Scientist: A loop proline, flanked by two acidic residues, marks this site on a bacterial RelE/StbE family mRNA interferase toxin. The binder is a nanobody, and both chains are numbered sequentially, with no antibody scheme.

The target is: MIKVTYNKSFLKSLKKLPPAIQKKTAVLLETLQGNPFHPLLHTKKLSGPLAGFLSFRVTRDYRVVFRFLDPETIQLITAANRKDIYR

The starting nanobody is: QVKLQESGGGLVQPGGSLRLSCASSVPLDSLYVMGWYRQAPGKQRELVAGIYIDDYKLYADSVKGRFTISRDDAKNTVFLQMNSLTTEDTAVYYCNARQFRGSKKLQYWGQGTQVTVSS

The two are predicted to dock like this:
Amino acid sequence: MIKVTYNKSFLKSLKKLPPAIQKKTAVLLETLQGNPFHPLLHTKKLSGPLAGFLSFRVTRDYRVVFRFLDPETIQLITAANRKDIYR
Amino acid sequence: QVKLQESGGGLVQPGGSLRLSCASSVPLDSLYVMGWYRQAPGKQRELVAGIYIDDYKLYADSVKGRFTISRDDAKNTVFLQMNSLTTEDTAVYYCNARQFRGSKKLQYWGQGTQVTVSS
């Protein structure tokens, strides 16, 4: 399985979101560990100021931003409404 | 199943440059990451550089600023441009690719190409 890492900053970002989004994110993190490019995640390379990062979709409006630290290790960066991921 | 063919190794003087190539038998967008590892005599194999499906790139600290990984999707080929070489870069360089098949991770290696940096 892919190793997933995160720090307090990611946890704080997640805790600000609606409880339903927090719960769905937790379920999708299991899918991420199995295959970061699983179709259910709709994994996407970000552009512009976030070039070099990826995101996966939690719902229509919510995303988790992440990056690879090595071929089999992911760092979660932030969970946010899609309107806010480019701030 | 995936075959990787390396080329471009050889003997070079310190301060010189080499460009390694790794041709894949499959389209690069079917591989979530390709990269280069190296193994010097008496040392463990170590990551040198990686490039992911969305052009996200990783480098070992020892090669940052000197090595550049790139890809040409039309040729199914990944390149490693190695500049400012030192004797510490002497190693066998291996191309590596990783692929998902369902929940399984599959890993493929090339045969290795020798890079020797010597006066």

How do they meet?

Colleague: Every structure and change in binding here is computed, and none is confirmed by measurement. That proline, target P71, touches binder Y32, L47, Y52 and R98. Binder Y32 also lies against target F37 and F68, while binder R98 and K105 form salt bridges with target E72.

Scientist: Does Y56L with F100Y weaken binding?

Colleague: Yes, it is predicted to. Originally, Y56 in CDR2 rests on target F68, and F100 in CDR3 on target I2. Losing one ring or adding a hydroxyl to the other could disturb these nonpolar contacts, but the mutant cannot be placed reliably.

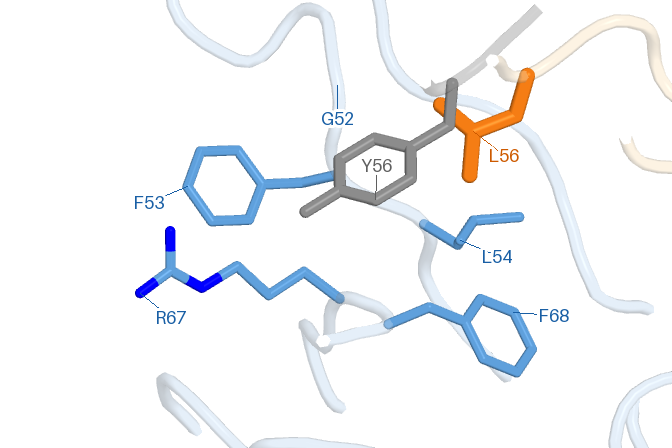
Y56L near target G52, F53, L54 and F68, with the old side chain gray, the new one orange and target residues blue. Dashes in these pictures mark polar contacts in a single prediction; the text counts only contacts that most of the models share.

Scientist: Does Y52M with L58V impair binding?

Colleague: No, predicted binding is left about intact, and the start remains the running best. In CDR2, Y52 meets target F68 and P71, and L58 meets target D70. Other hydrophobic side chains may serve, though where they would sit is uncertain.

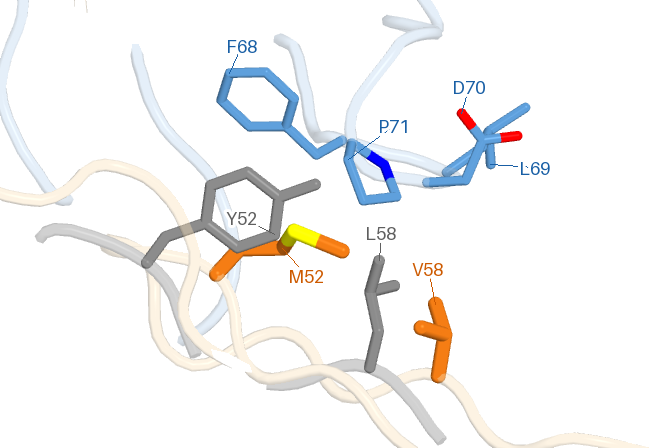
Y52M and L58V beside target F68, L69, D70 and P71.

Scientist: Would I53Y with F100V be expected to raise or lower binding?

Colleague: Lower it, most likely. Binder I53 lies against target F37, and binder F100 against target I2. Tyrosine might crowd the first contact, or valine fall short of the second, but there is no dependable structure to say.

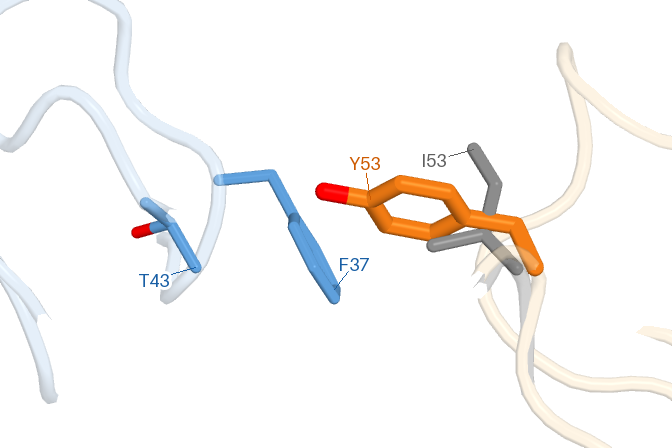
I53Y laid onto the earlier design's pose, near target F37 and T43.

Scientist: Tighter or looser binding after Y52F?

Colleague: Tighter, by prediction, and this becomes the running best. The ring keeps target F68 and P71 and adds D70. Binder Y32 and V33 gain packing against that proline, while R98 and K105 lose some against target E72. Shedding the hydroxyl plausibly lets the ring settle in without burying a polar group.

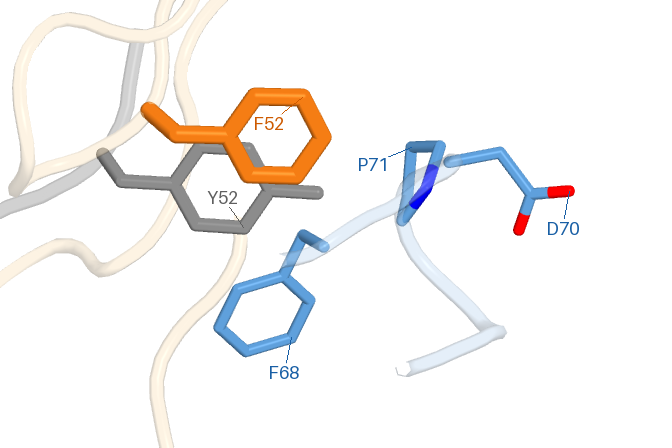
Y52F with target F68, D70 and P71.

Scientist: Does L58T with K105L weaken binding?

Colleague: Yes, severely, in the prediction. Binder L58 leans on target D70, and K105 in CDR3 pairs with target E72. Threonine offers less nonpolar surface and leucine cannot form a salt bridge. Either could matter, and the mutant's placement is unresolved.

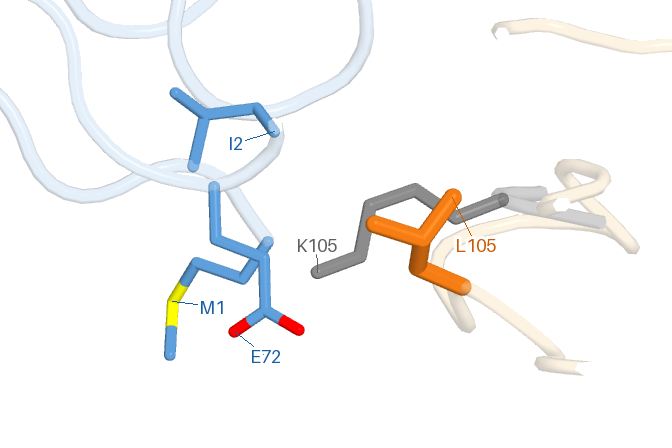
K105L near target M1, I2 and E72.

Scientist: Does Y32E with V33A impair binding?

Colleague: Yes, modelled binding is badly impaired. In CDR1, Y32 spans target F37, F68 and P71 and hydrogen-bonds to the proline's backbone, while V33 touches the same proline. No trustworthy arrangement emerges, but a carboxylate and a methyl group seem poor cover for that hydrophobic patch.

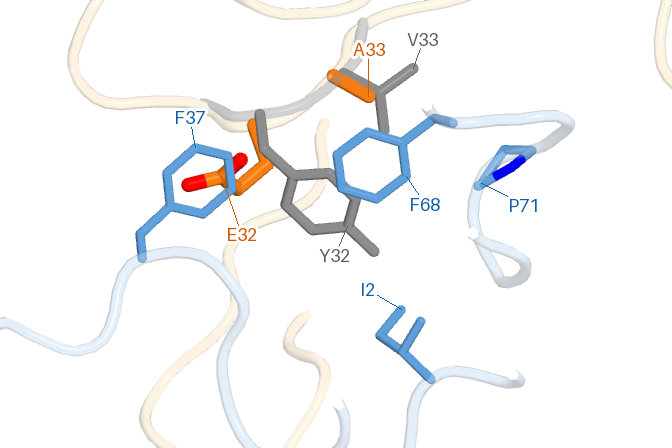
Y32E and V33A laid onto the earlier design's pose, with target I2, F37, F68 and P71.

Scientist: Would D54A be expected to raise or lower binding?

Colleague: Neither, most likely, so the running best stands. Binder D54 in CDR2 sits against target G52 and L54, whereas alanine meets target F37. Binder D55 gains a backbone hydrogen bond to target K45, but binder Y32 and V33 lose packing on target P71. The changes may cancel.

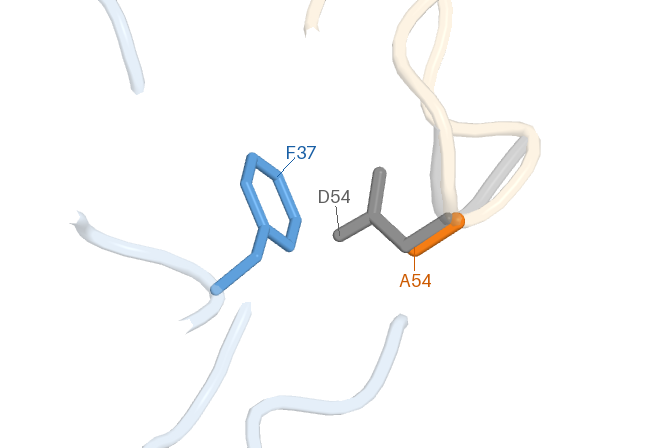
D54A near target F37, with the old binder laid onto the new pose.

Scientist: Tighter or looser after F52Y with D55Y?

Colleague: Much looser, as computed. The ring against target F68, D70 and P71 regains the hydroxyl whose removal helps, and a bulky tyrosine replaces binder D55, the salt-bridge partner of target K45. The reversal probably explains part of the loss, though the mutant's geometry is unclear.

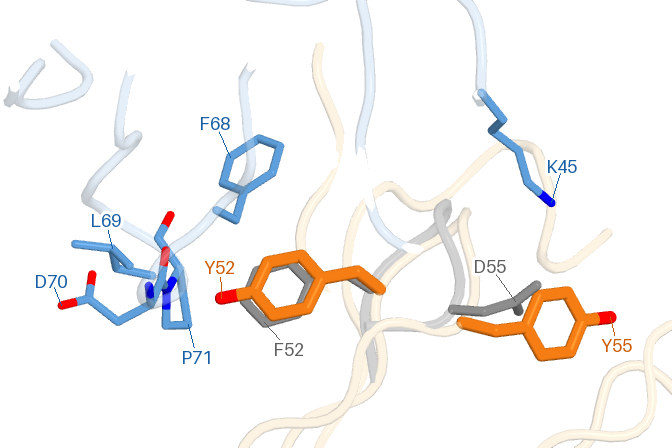
F52Y and D55Y laid onto the earlier design's pose, with target K45, F68, D70 and P71.

Scientist: Does Y32D alone weaken binding?

Colleague: Yes, the predicted loss is large. The mutant has no reliable placement, but a short, charged aspartate presumably cannot cover target F37, F68 and P71 or reach the proline's backbone as tyrosine does. Here the cost belongs to binder position 32 alone.

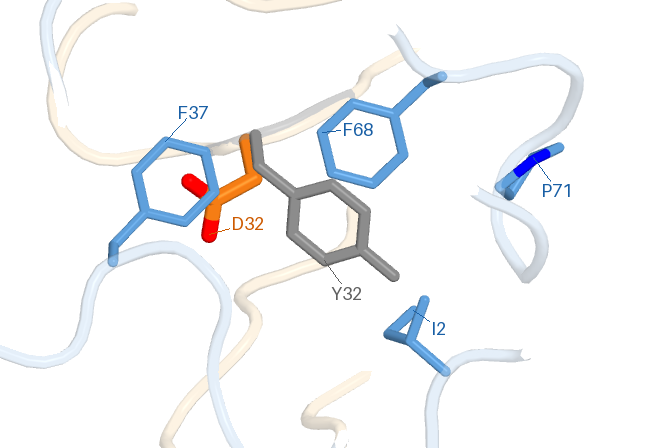
Y32D laid onto the earlier design's pose, with target I2, F37, F68 and P71.

Scientist: Does D54G impair binding?

Colleague: No, computed binding is about the same, and the edit is not kept. Glycine gives up target G52 and L54 and only grazes K45, which loses its salt bridge to binder D55. Meanwhile binder R71 no longer sits near that like-charged lysine, which may compensate.

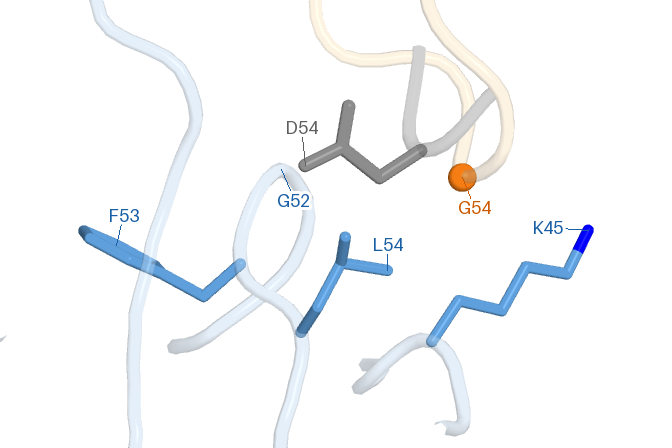
D54G beside target K45, G52, F53 and L54.

Scientist: Relative to the running best, would D54A with S103R be expected to raise or lower binding?

Colleague: Raise it, most likely, and both edits carry forward. Alanine again trades target G52 and L54 for F37. In CDR3, S103 brushes target G34, whereas arginine brushes target M1. Since D54A alone is neutral, the gain seems to need S103R, though so faint a contact does not explain it.

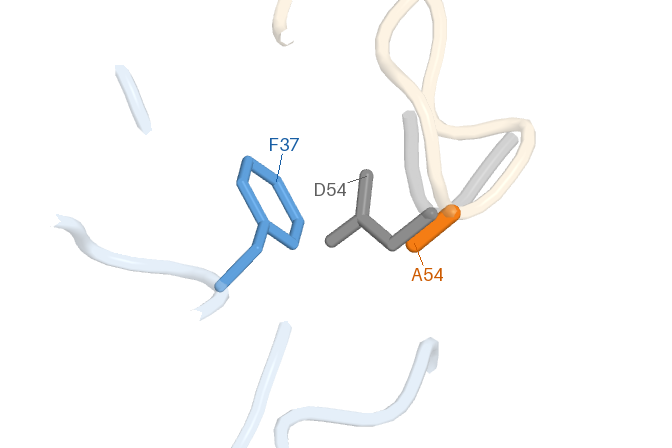
D54A beside target F37, with the old binder laid onto the new pose.

Scientist: Tighter or looser after F52L with G102H?

Colleague: Looser, the prediction says. Leucine keeps target F37 and F68 but loses P71, as does binder R98. Binder G102 skims target G34, while histidine finds no lasting partner. An aromatic ring may cover the proline better, but the two edits are not separated.

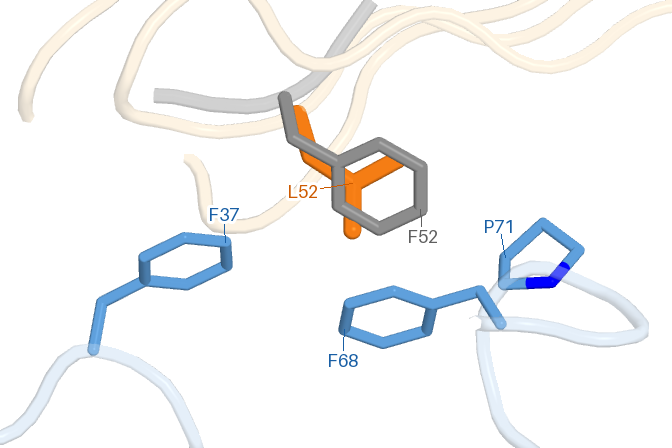
F52L with target F37, F68 and P71.

Scientist: Does D55Y alone weaken binding?

Colleague: Yes, predicted binding falls sharply. Binder D55 holds target K45 through a salt bridge and a backbone hydrogen bond, while tyrosine hardly reaches it. Binder Y56 also loses target F53 and its hydrogen bond to the target F68 backbone, and binder F100 loses target I2. The added bulk may unsettle the loop, so charge need not be the cause.

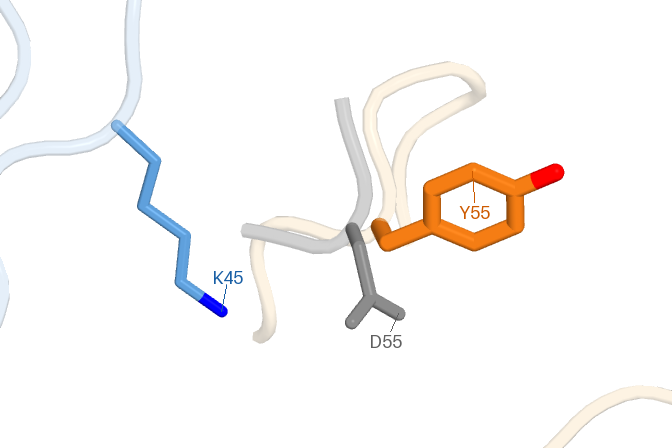
D55Y beside target K45.

Scientist: Does D55G with Y56T impair binding?

Colleague: No, it greatly improves predicted binding, making this mutant the running best. Glycine lets go of target K45. Binder Y56 spreads over target K45, G52, F53, L54 and F68, whereas threonine only skims G52 and F68. Elsewhere, binder Y32 regains packing on target F68 and P71, binder V33 returns to that proline, and binder A54 moves from target F37 to G52 and L54. A slimmer, more flexible CDR2 may let CDR1 seat better, though neither edit can take the credit alone.

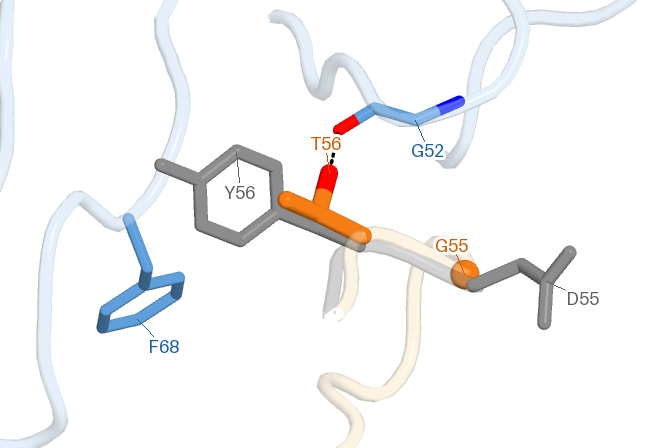
Y56T and D55G near target G52 and F68, with the old binder laid onto the new pose.

Scientist: Would A54L be expected to raise or lower binding?

Colleague: Lower it, most likely by a lot. Binder A54 nestles against target G52 and L54, with a backbone-to-backbone hydrogen bond to that glycine. Leucine instead meets target F37, T43 and K44, and binder Y32 and V33 lose their regained packing. The larger side chain seems to force a different seating.

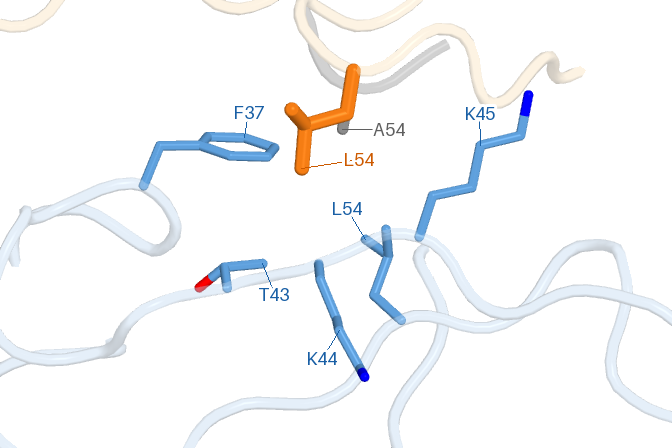
A54L with target F37, T43, K44, K45 and L54, the old binder laid onto the new pose.

Scientist: Tighter or looser after Y32I with I53L?

Colleague: Far looser, by prediction. Binder Y32 and I53 share target F37, and isoleucine offers neither tyrosine's ring for target F68 and P71 nor its hydroxyl. That echoes Y32D, but the complex is poorly defined and I53L may contribute.

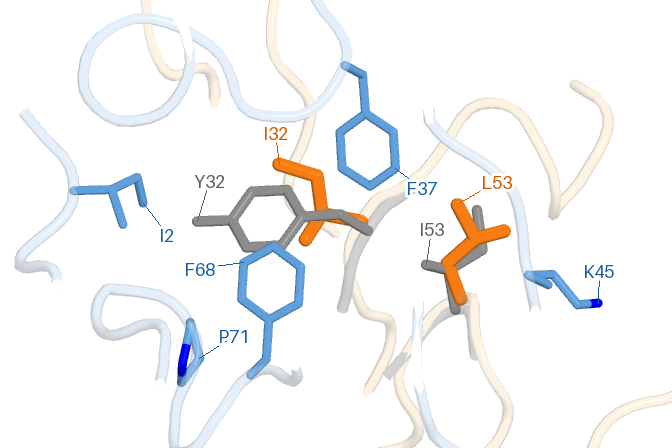
Y32I and I53L among target I2, F37, K45, F68 and P71.

Scientist: Does R103N weaken binding?

Colleague: No, modelled binding looks unaffected, and arginine stays. It lightly touches target M1, E30, T31 and G34, while asparagine settles against G34. A positive charge here appears unnecessary in this design.

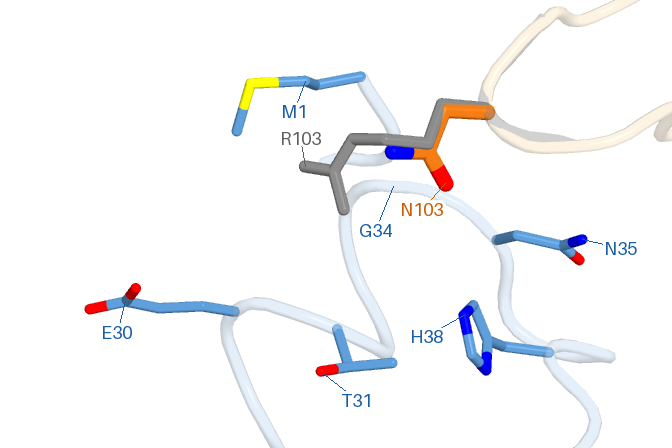
R103N near target M1, E30, T31 and G34.

Scientist: Does G102Q with R103G impair binding?

Colleague: Yes, it is predicted to. Binder G102 makes a backbone hydrogen bond to target N35, and binder R103 has its light contacts nearby. Neither replacement holds on to the target. Glycine may permit a loop shape that suits that bond, though either edit could be responsible.

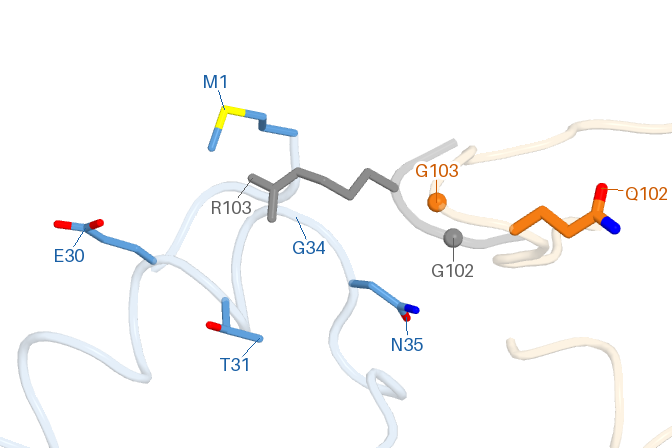
R103G and G102Q near target M1, E30, T31, G34 and N35.

Scientist: Would V33A with A54R be expected to raise or lower binding?

Colleague: Lower it greatly, most likely. Binder residue 33 loses target P71. Arginine leaves target G52 and L54 for F37 and a hydrogen bond to the T43 backbone, while binder Y32 loses packing on target F68 and P71. The resemblance to A54L suggests bulk again, although V33A may share the blame.

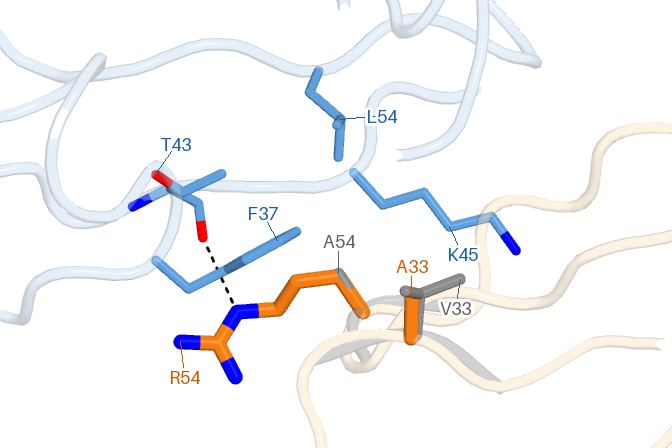
A54R and V33A with target F37, T43, K45 and L54, the old binder laid onto the new pose.

Scientist: Which design is best overall?

Colleague: The one carrying Y52F, D54A, D55G, Y56T and S103R. It is predicted to bind far better than the start, with a confidently modelled interface.

Its sequence is: QVKLQESGGGLVQPGGSLRLSCASSVPLDSLYVMGWYRQAPGKQRELVAGIFIAGTKLYADSVKGRFTISRDDAKNTVFLQMNSLTTEDTAVYYCNARQFRGRKKLQYWGQGTQVTVSS

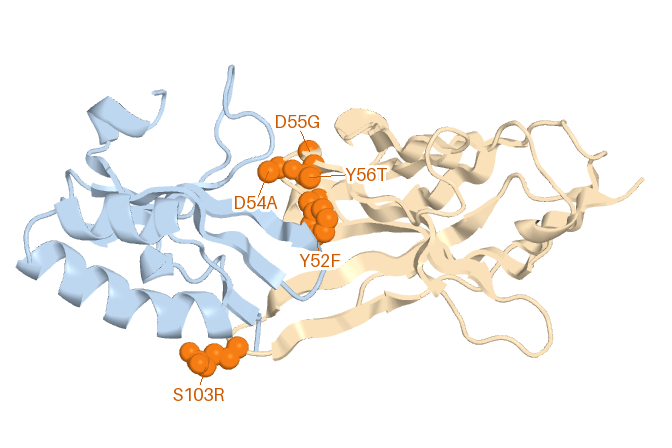
The whole final complex, with the target pale blue, the binder pale orange and side chains that differ from the start as orange spheres.

Scientist: So what does this target want from a binder?

Colleague: The predictions favor aromatic cover of target F37, F68 and P71, from tyrosine at binder position 32 and phenylalanine at 52, with hydrophobic V33, I53 and L58 around them. They favor a compact CDR2, with alanine at 54 against the target G52 backbone, followed by glycine and threonine. In the favored CDR3, F100 covers target I2, N35, P36 and F37, G102 hydrogen-bonds to target N35, and R98 and K105 pair with target E72, though their individual contributions are not isolated. Binder position 103 accepts arginine or asparagine.

The predictions argue against replacing binder Y32, restoring the hydroxyl at 52, or putting bulky side chains at 54 or 55. Extra CDR2 contacts appear to be a poor trade when they draw CDR1 away from the target's proline.